Q: The target is a chorismate mutase from Alphaproteobacteria: MAQILGYLSDDEASAFQQYAAELRLDVTALANLLIVRELRRERLAALRPLHDRDLGGQGKKKIVAHQSDPETKAAFKAHAIARDLKPSRAAAIIFRAELAERWLAVSMDLSQFDSV

The starting minibinder is: LRHMLRRLARRLFRQFQEQQDAFEKIMAEGHGMGRGEREQVKFDYYKMLDEMQQALVDALDALAALQ

Computed backbone of the complex, before any changes:
């Protein structure tokens, strides 16, 4: 079982956990879904200036994405390195972006009866 | 197309939640399972999630593009 890790502040990790609970997903499932999305959408370069934060010695919480396919981990590692980021830093950027954008929650709310 | 994608995305998301609930129930009720059996159940669960996640991401990105 392959893992991708992202480190968030205590407050960010709590928010991410609450967000996952709102969606009725475990945290690892949400984290993994966001990793898969990044490999398809290739947004990391645009997200970096918005969400790349130095935690500055604050408490750090580990968010884990589980993968059954080690090739997905290898692809994400290569994806991050090509953009001059450690994989863990890239993952943190992606998780923060979702906290700000709430793409999954909005998509699920809108998918029910959206006519637009 | 939009309505079909919405139904697909909702179905996939609900299945995702249901598989998560089923996995948690198996792990909570599996008193007689050995360590190897528990690890096989976890592997099977994450393998199934990987397949569903690919389809869900595709459907959600397609919906977002249609706005």
């Amino acid at each position: 079982m392959a893992q991708i890790l992202g480190y968030l502040s205590d407050d960010e990790a709590s928010a991410f956990q609450q967000y996952a609970a709102e969606l009725r997903l475990d945290v690892t499932a949400l984290a993994n879904l966001l990793i898969v999305r990044e490999l398809r959408r290739e947004r990391l370069a645009a997200l970096r200036p918005l969400h790349d934060r130095d935690l500055g010695g604050q408490g750090k919480k580990k968010i884990v994405a589980h993968q059954s396919d080690p090739e997905t981990k290898a692809a994400f590692k290569a994806h991050a390195i090509a953009r001059d980021l450690k994989p863990s830093r890239a993952a943190a950027i992606i998780f923060r972006a979702e906290l700000a954008e709430r793409w999954l929650a909005v998509s699920m709310d809108l998918s029910q009866f959206d006519s637009v | 197309l939009r309505h079909m994608l919405r139904r697909l995305a909702r179905r996939l998301f609900r299945q995702f939640q249901e598989q998560q609930d089923a996995f948690e129930k198996i792990m909570a009720e599996g008193h007689g399972m050995g360590r190897g059996e528990r690890e096989q159940v976890k592997f099977d669960y994450y393998k199934m999630l990987d397949e569903m996640q690919q389809a869900l991401v595709d459907a959600l990105d397609a919906l977002a593009a249609l706005q």

Where do they meet?

A: The binder's two helices lie against a mostly helical site. The target offers nonpolar side chains such as Leu25, Leu33 and Met108, the basic Arg37, Arg40 and Arg41, and a polar stretch from His66 to Ser68. All structures and binding effects here are computed, not measured.

Q: Taking that binder as the template, how would an Asp50His mutant compare?

A: Its predicted affinity is higher, so it becomes the template. On helix 2, Asp50 hydrogen-bonds to target Asn32 and Ser68, whereas histidine rests against target Thr72. A largely neutral ring may suit this spot better than a charge.

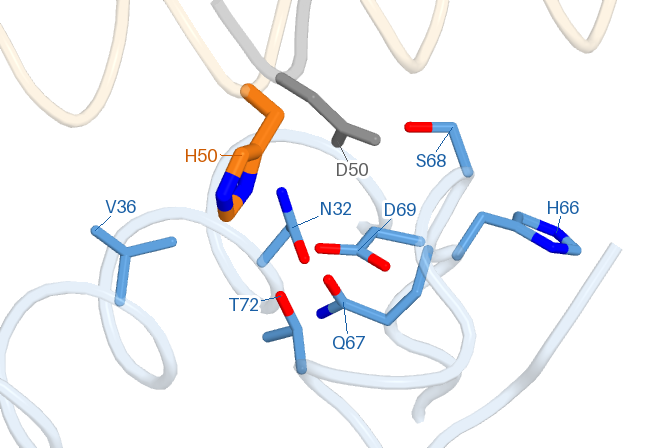
Asp50His, with the old side chain gray, the new one orange, and target residues including Asn32, Ser68 and Thr72 blue. Each close-up shows one of several predicted models, with close polar atoms joined by dashes; some don't hold up in repeat predictions, and the text doesn't count them.

Q: What is Leu49Tyr + Gln54Gly likely to do?

A: Diminish predicted binding, so the template stays. Tyr49 adds a hydrogen bond to target Ala29's backbone, but binder Gln53 loses its own. Glycine may also destabilize helix 2, though neither swap is isolated.

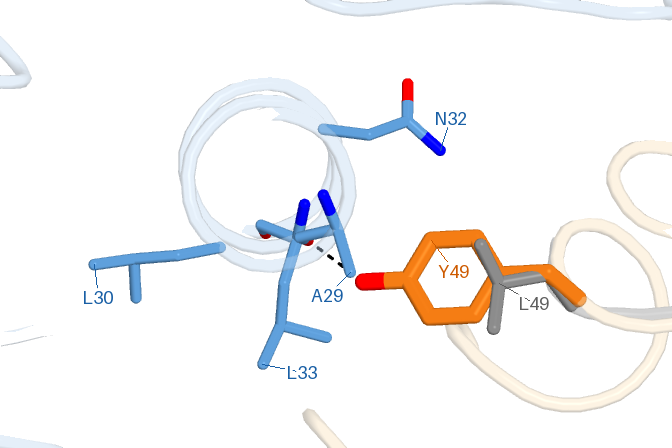
Leu49Tyr beside target Ala29 and Asn32.

Q: Is Gln53Asp + Asp58Ala enhancing, neutral or detrimental?

A: Enhancing, as modelled, and both join the template. Position 53 gives up hydrogen bonds to target Ala29 and Asn32 but reaches Val36. The salt bridge to target Arg40 passes from binder Asp58 to Asp61, possibly a better pairing. Neither swap can be credited alone.

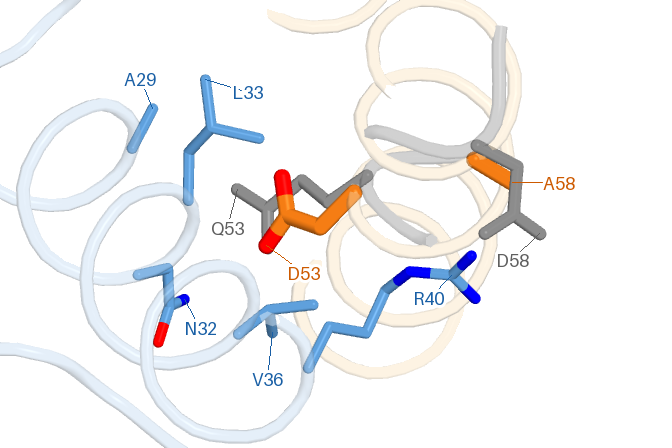
Gln53Asp + Asp58Ala with target Asn32, Val36 and Arg40.

Q: Does Arg6His help or hurt?

A: Neither, by prediction, so Arg6 stays. On helix 1, arginine grazes target Leu110 and Ser111, while histidine settles against Leu110 and Phe113 without evident benefit.

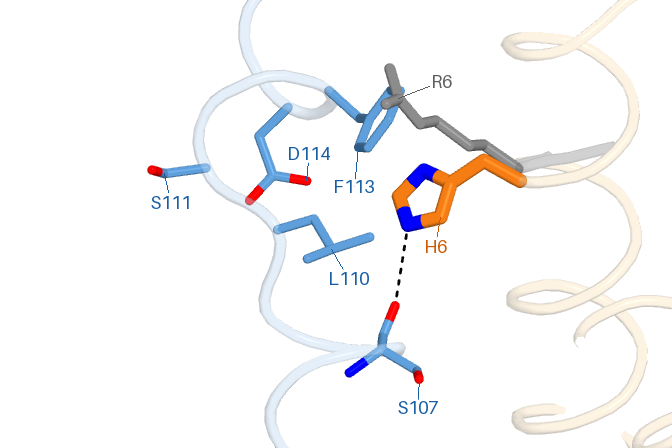
Arg6His near target Leu110, Ser111 and Phe113.

Q: Imagine the template with only Met48Arg changed. How does it compare?

A: Computed affinity is higher, and the swap is kept. Neither side chain steadily touches the target, so the effect is presumably indirect. Elsewhere, binder Lys42 gains contact with target Met1 and a hydrogen bond to target His66.

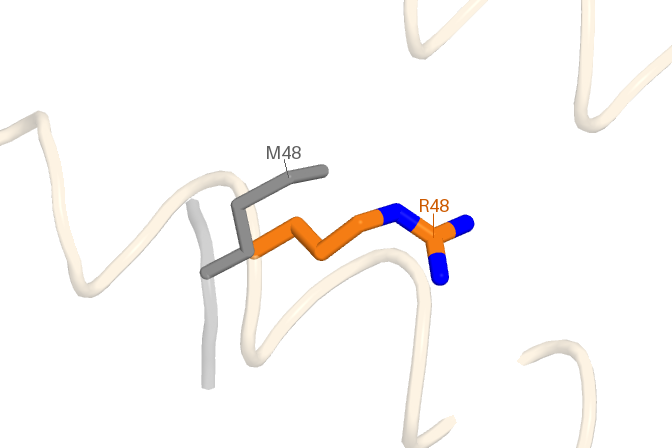
Met48Arg, with no target residue close enough to draw.

Q: What would Val57Trp do?

A: Likely diminish binding sharply, so it is dropped. Valine fits against target Val36, Arg37 and Arg40. Tryptophan also reaches target Leu33 and Trp103, but its bulk may disturb the binder's seating.

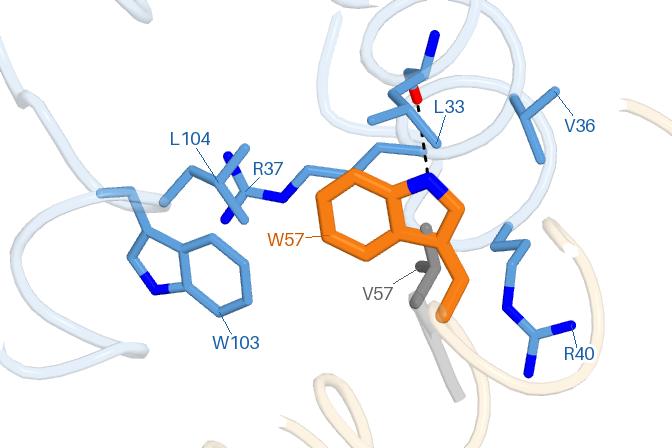
Val57Trp among target Leu33, Val36, Arg37, Arg40 and Trp103.

Q: How would you classify Gln17Phe?

A: Strongly detrimental in the prediction, so Gln17 stays. This helix 1 glutamine hydrogen-bonds to target Leu23's backbone. Phenylalanine touches target Arg24 and Leu25 but cannot make that bond, and its rigid ring may fit poorly.

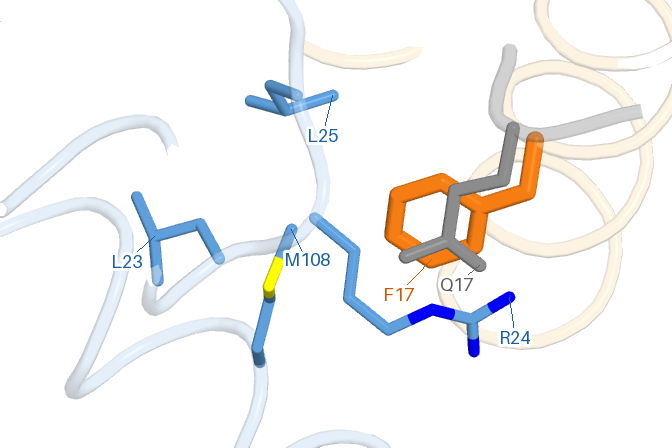
Gln17Phe beside target Leu23, Arg24 and Leu25.

Q: Does Lys42Ser hurt or help?

A: It hurts predicted binding greatly and is set aside. Lysine extends from helix 2 to target Met1 and His66. Serine seems too short, losing the His66 hydrogen bond and only brushing Met1.

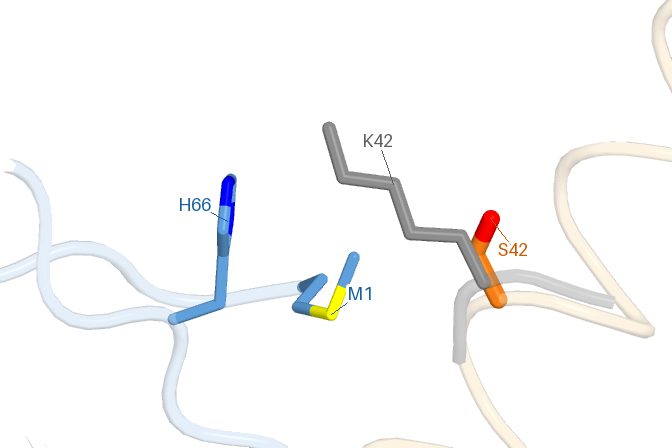
Lys42Ser with target Met1 and His66.

Q: How would a Gln17Asp mutant compare?

A: Expected affinity is lower, so the template stands. Aspartate gains a salt bridge to target Arg24 but loses the Leu23 backbone bond, and binder Glu24 now sits near the like-charged target Asp26. The bridge apparently fails to compensate.

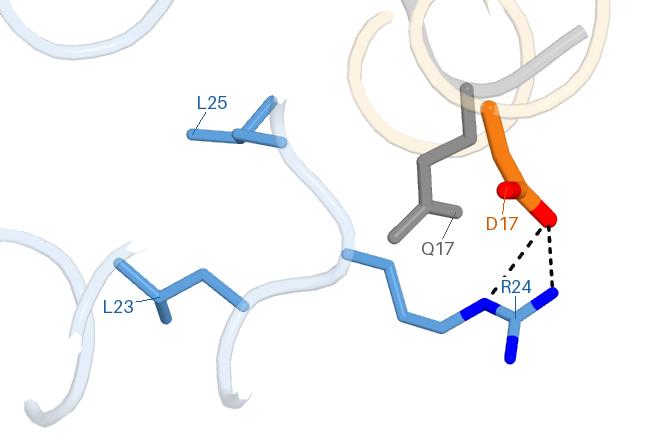
Gln17Asp beside target Leu23 and Arg24.

Q: What is Tyr46Phe likely to do?

A: Greatly diminish computed binding, so tyrosine stays. Both rings reach from helix 2 to target Met1 and His66, but only tyrosine meets target Thr28. Its hydroxyl may help seat the ring on this partly polar surface.

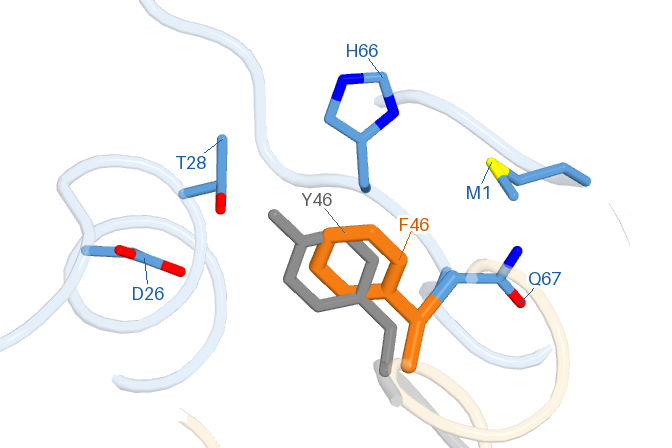
Tyr46Phe with target Met1, Thr28 and His66.

Q: Is Asp61Ala enhancing, neutral or detrimental?

A: It is predicted to be very detrimental and is not kept. Late in helix 2, Asp61 forms salt bridges with target Arg40 and Arg41. Alanine removes that charge pairing, the probable cause.

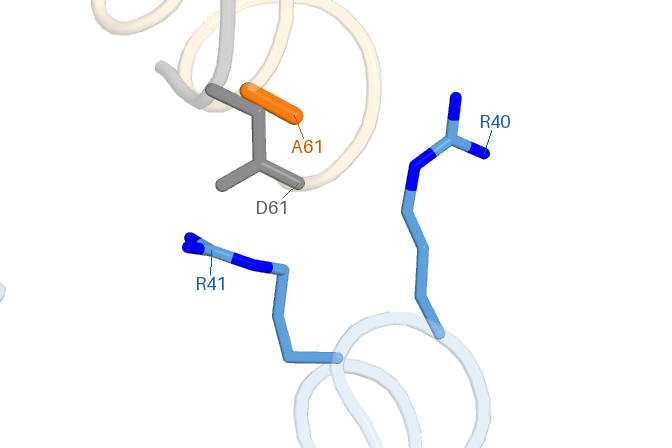
Asp61Ala facing target Arg40 and Arg41.

Q: Does Leu49Trp help or hurt?

A: It hurts badly in the model, so leucine stays. Leucine rests on target Ala29, while tryptophan spreads onto Asp26 and Thr28, and binder Lys42 loses target His66. As the earlier tyrosine also suggests, a large ring may be too bulky here.

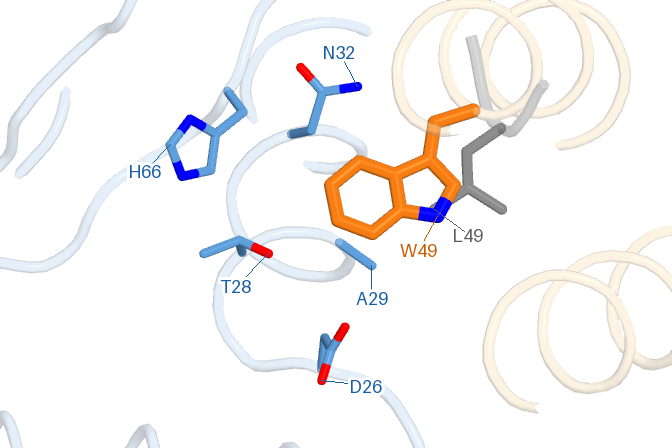
Leu49Trp over target Asp26, Thr28 and Ala29.

Q: Suppose the only difference is Leu56Ile. What of its affinity?

A: Far lower, by prediction, so Leu56 remains. Both side chains touch target Leu33, so the local contacts don't explain the drop.

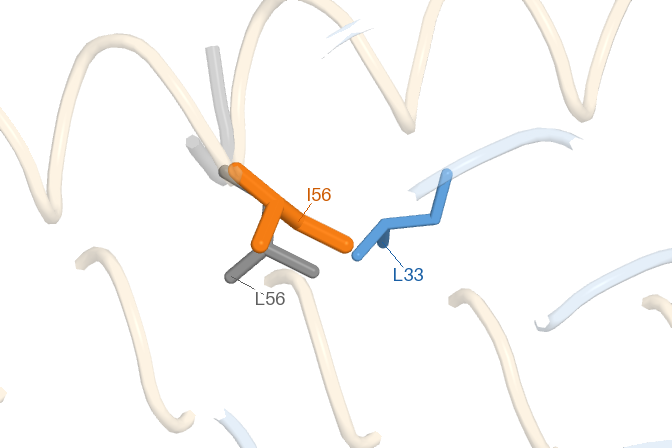
Leu56Ile against target Leu33.

Q: What would Phe16Ile do?

A: Likely enhance binding, and it enters the template. Phenylalanine on helix 1 lies against target Leu25 and Leu33, while isoleucine only skims Leu25. The smaller residue may let the binder resettle: its Leu49 reaches target Asn32 and its His50 hydrogen-bonds to target Gln67, although its Lys42 loses the bond to target His66.

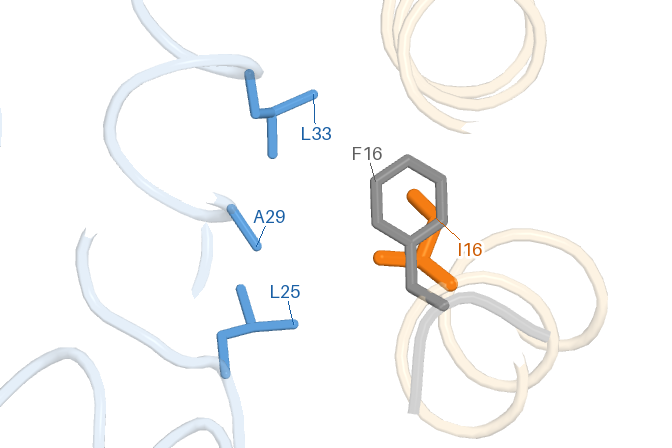
Phe16Ile near target Leu25 and Leu33.

Q: How would you classify Arg10Asp?

A: Neutral, as computed, and not kept. Arginine on helix 1 hydrogen-bonds to target Ser111's backbone, whereas aspartate just brushes target Met108. That bond appears dispensable.

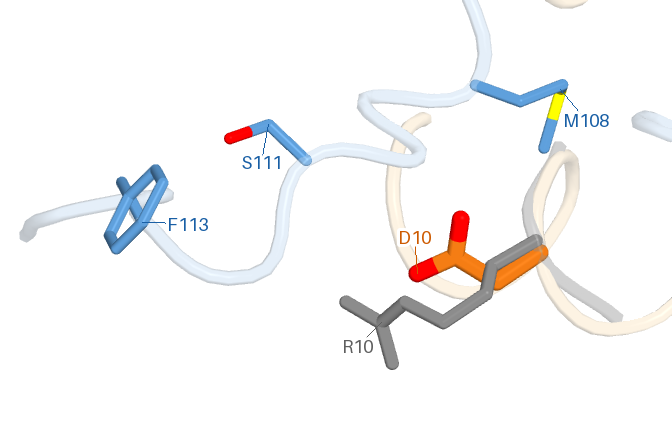
Arg10Asp near target Met108 and Ser111.

Q: Does Tyr46Arg hurt or help?

A: It hurts predicted binding, so Tyr46 stays. Arginine keeps target Met1 and His66 and adds Ser68 but, like phenylalanine, misses Thr28. A flexible chain may be a poor substitute for the hydroxyl-bearing ring.

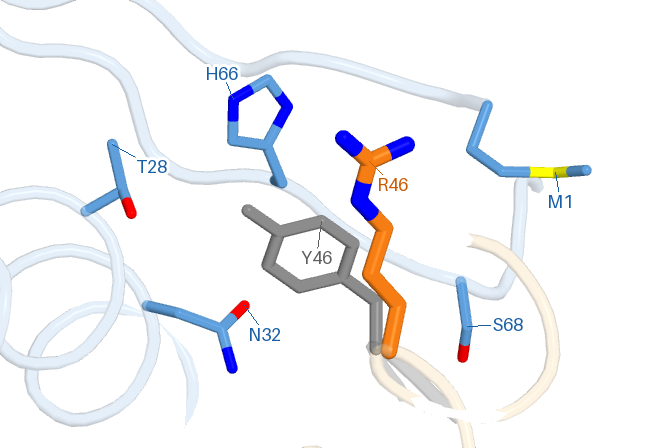
Tyr46Arg with target Met1, Thr28, His66 and Ser68.

Q: How would a Met52Leu mutant compare?

A: Modelled affinity is comparable, and the template is unchanged. Neither residue at this helix 2 position makes lasting contact with the target.

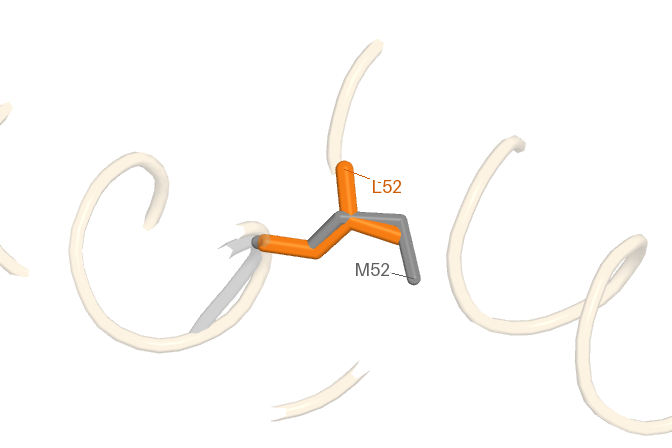
Met52Leu, with no target residue near enough to show.

Q: What is Arg10Gln likely to do?

A: Likely nothing, so it is left out. Glutamine gives up the bond to target Ser111 and finds no steady partner, again at no clear predicted cost.

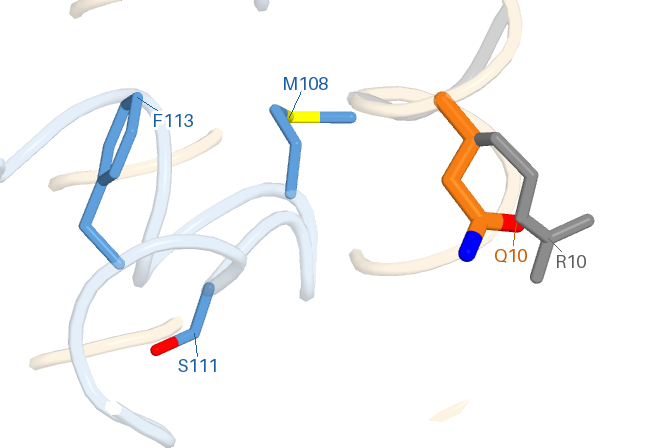
Arg10Gln with target Met108, Ser111 and Phe113.

Q: Is Arg10Met + Gln17Met enhancing, neutral or detrimental?

A: Neutral in the prediction, so neither is kept. The bonds to the target backbone at Ser111 and Leu23 disappear, while Met10 touches target Met108 and Met17 stays against target Arg24. A flexible, uncharged chain may suffice at 17, unless the swaps offset each other.

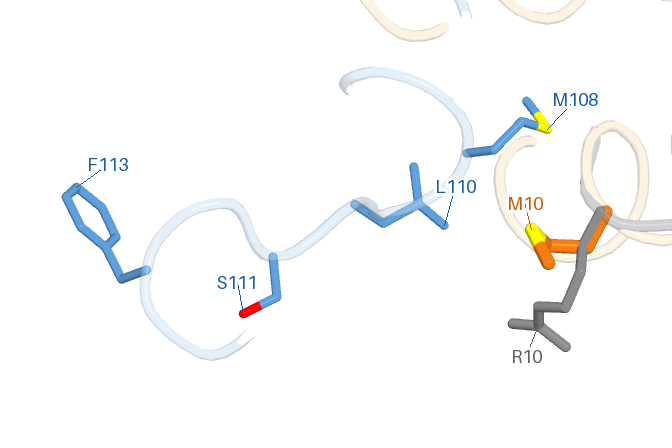
Arg10Met near target Met108 and Ser111.

Q: Which design is best overall?

A: Asp50His + Gln53Asp + Asp58Ala + Met48Arg + Phe16Ile, predicted to bind far better than the start, with a confidently modelled interface: LRHMLRRLARRLFRQIQEQQDAFEKIMAEGHGMGRGEREQVKFDYYKRLHEMDQALVAALDALAALQ

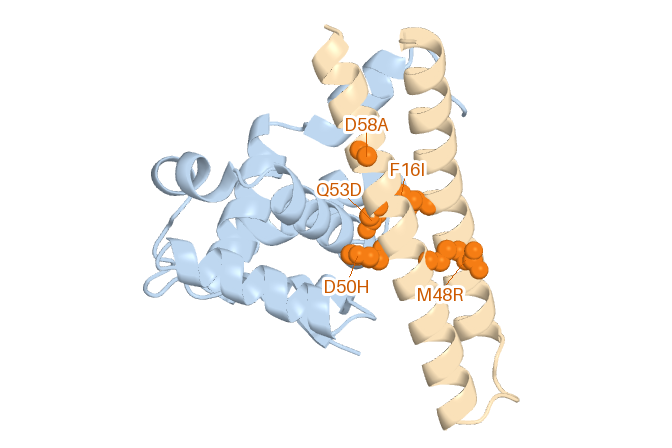
The final complex, with the target pale blue, the binder pale orange and side chains that differ from the start as orange spheres.

Q: What does this target want from a binder?

A: On helix 2, the predictions favor an acid at 61 facing target Arg40 and Arg41, tyrosine at 46 against target Met1, Thr28 and His66, and histidine over aspartate at 50. They prefer aliphatic Leu49, Leu56 and Val57 along the target helix, Asp53 together with Ala58, and Arg48 away from the interface. Lysine beats serine at 42, although its contacts do not persist in the final model.

On helix 1, Phe13 covers target Leu23, Leu25, Leu104 and Met108, and Gln20 hydrogen-bonds to the target backbone at Arg24 and Asp26, though no mutant tests either. The predictions favor isoleucine over phenylalanine at 16 and glutamine, or perhaps methionine, at 17. Binder positions 6, 10 and 52 tolerate the swaps tried.

The changes to avoid, by these predictions, are large rings at 17, 49 or 57, aspartate at 17, isoleucine at 56, phenylalanine or arginine at 46, and loss of the charge at 61.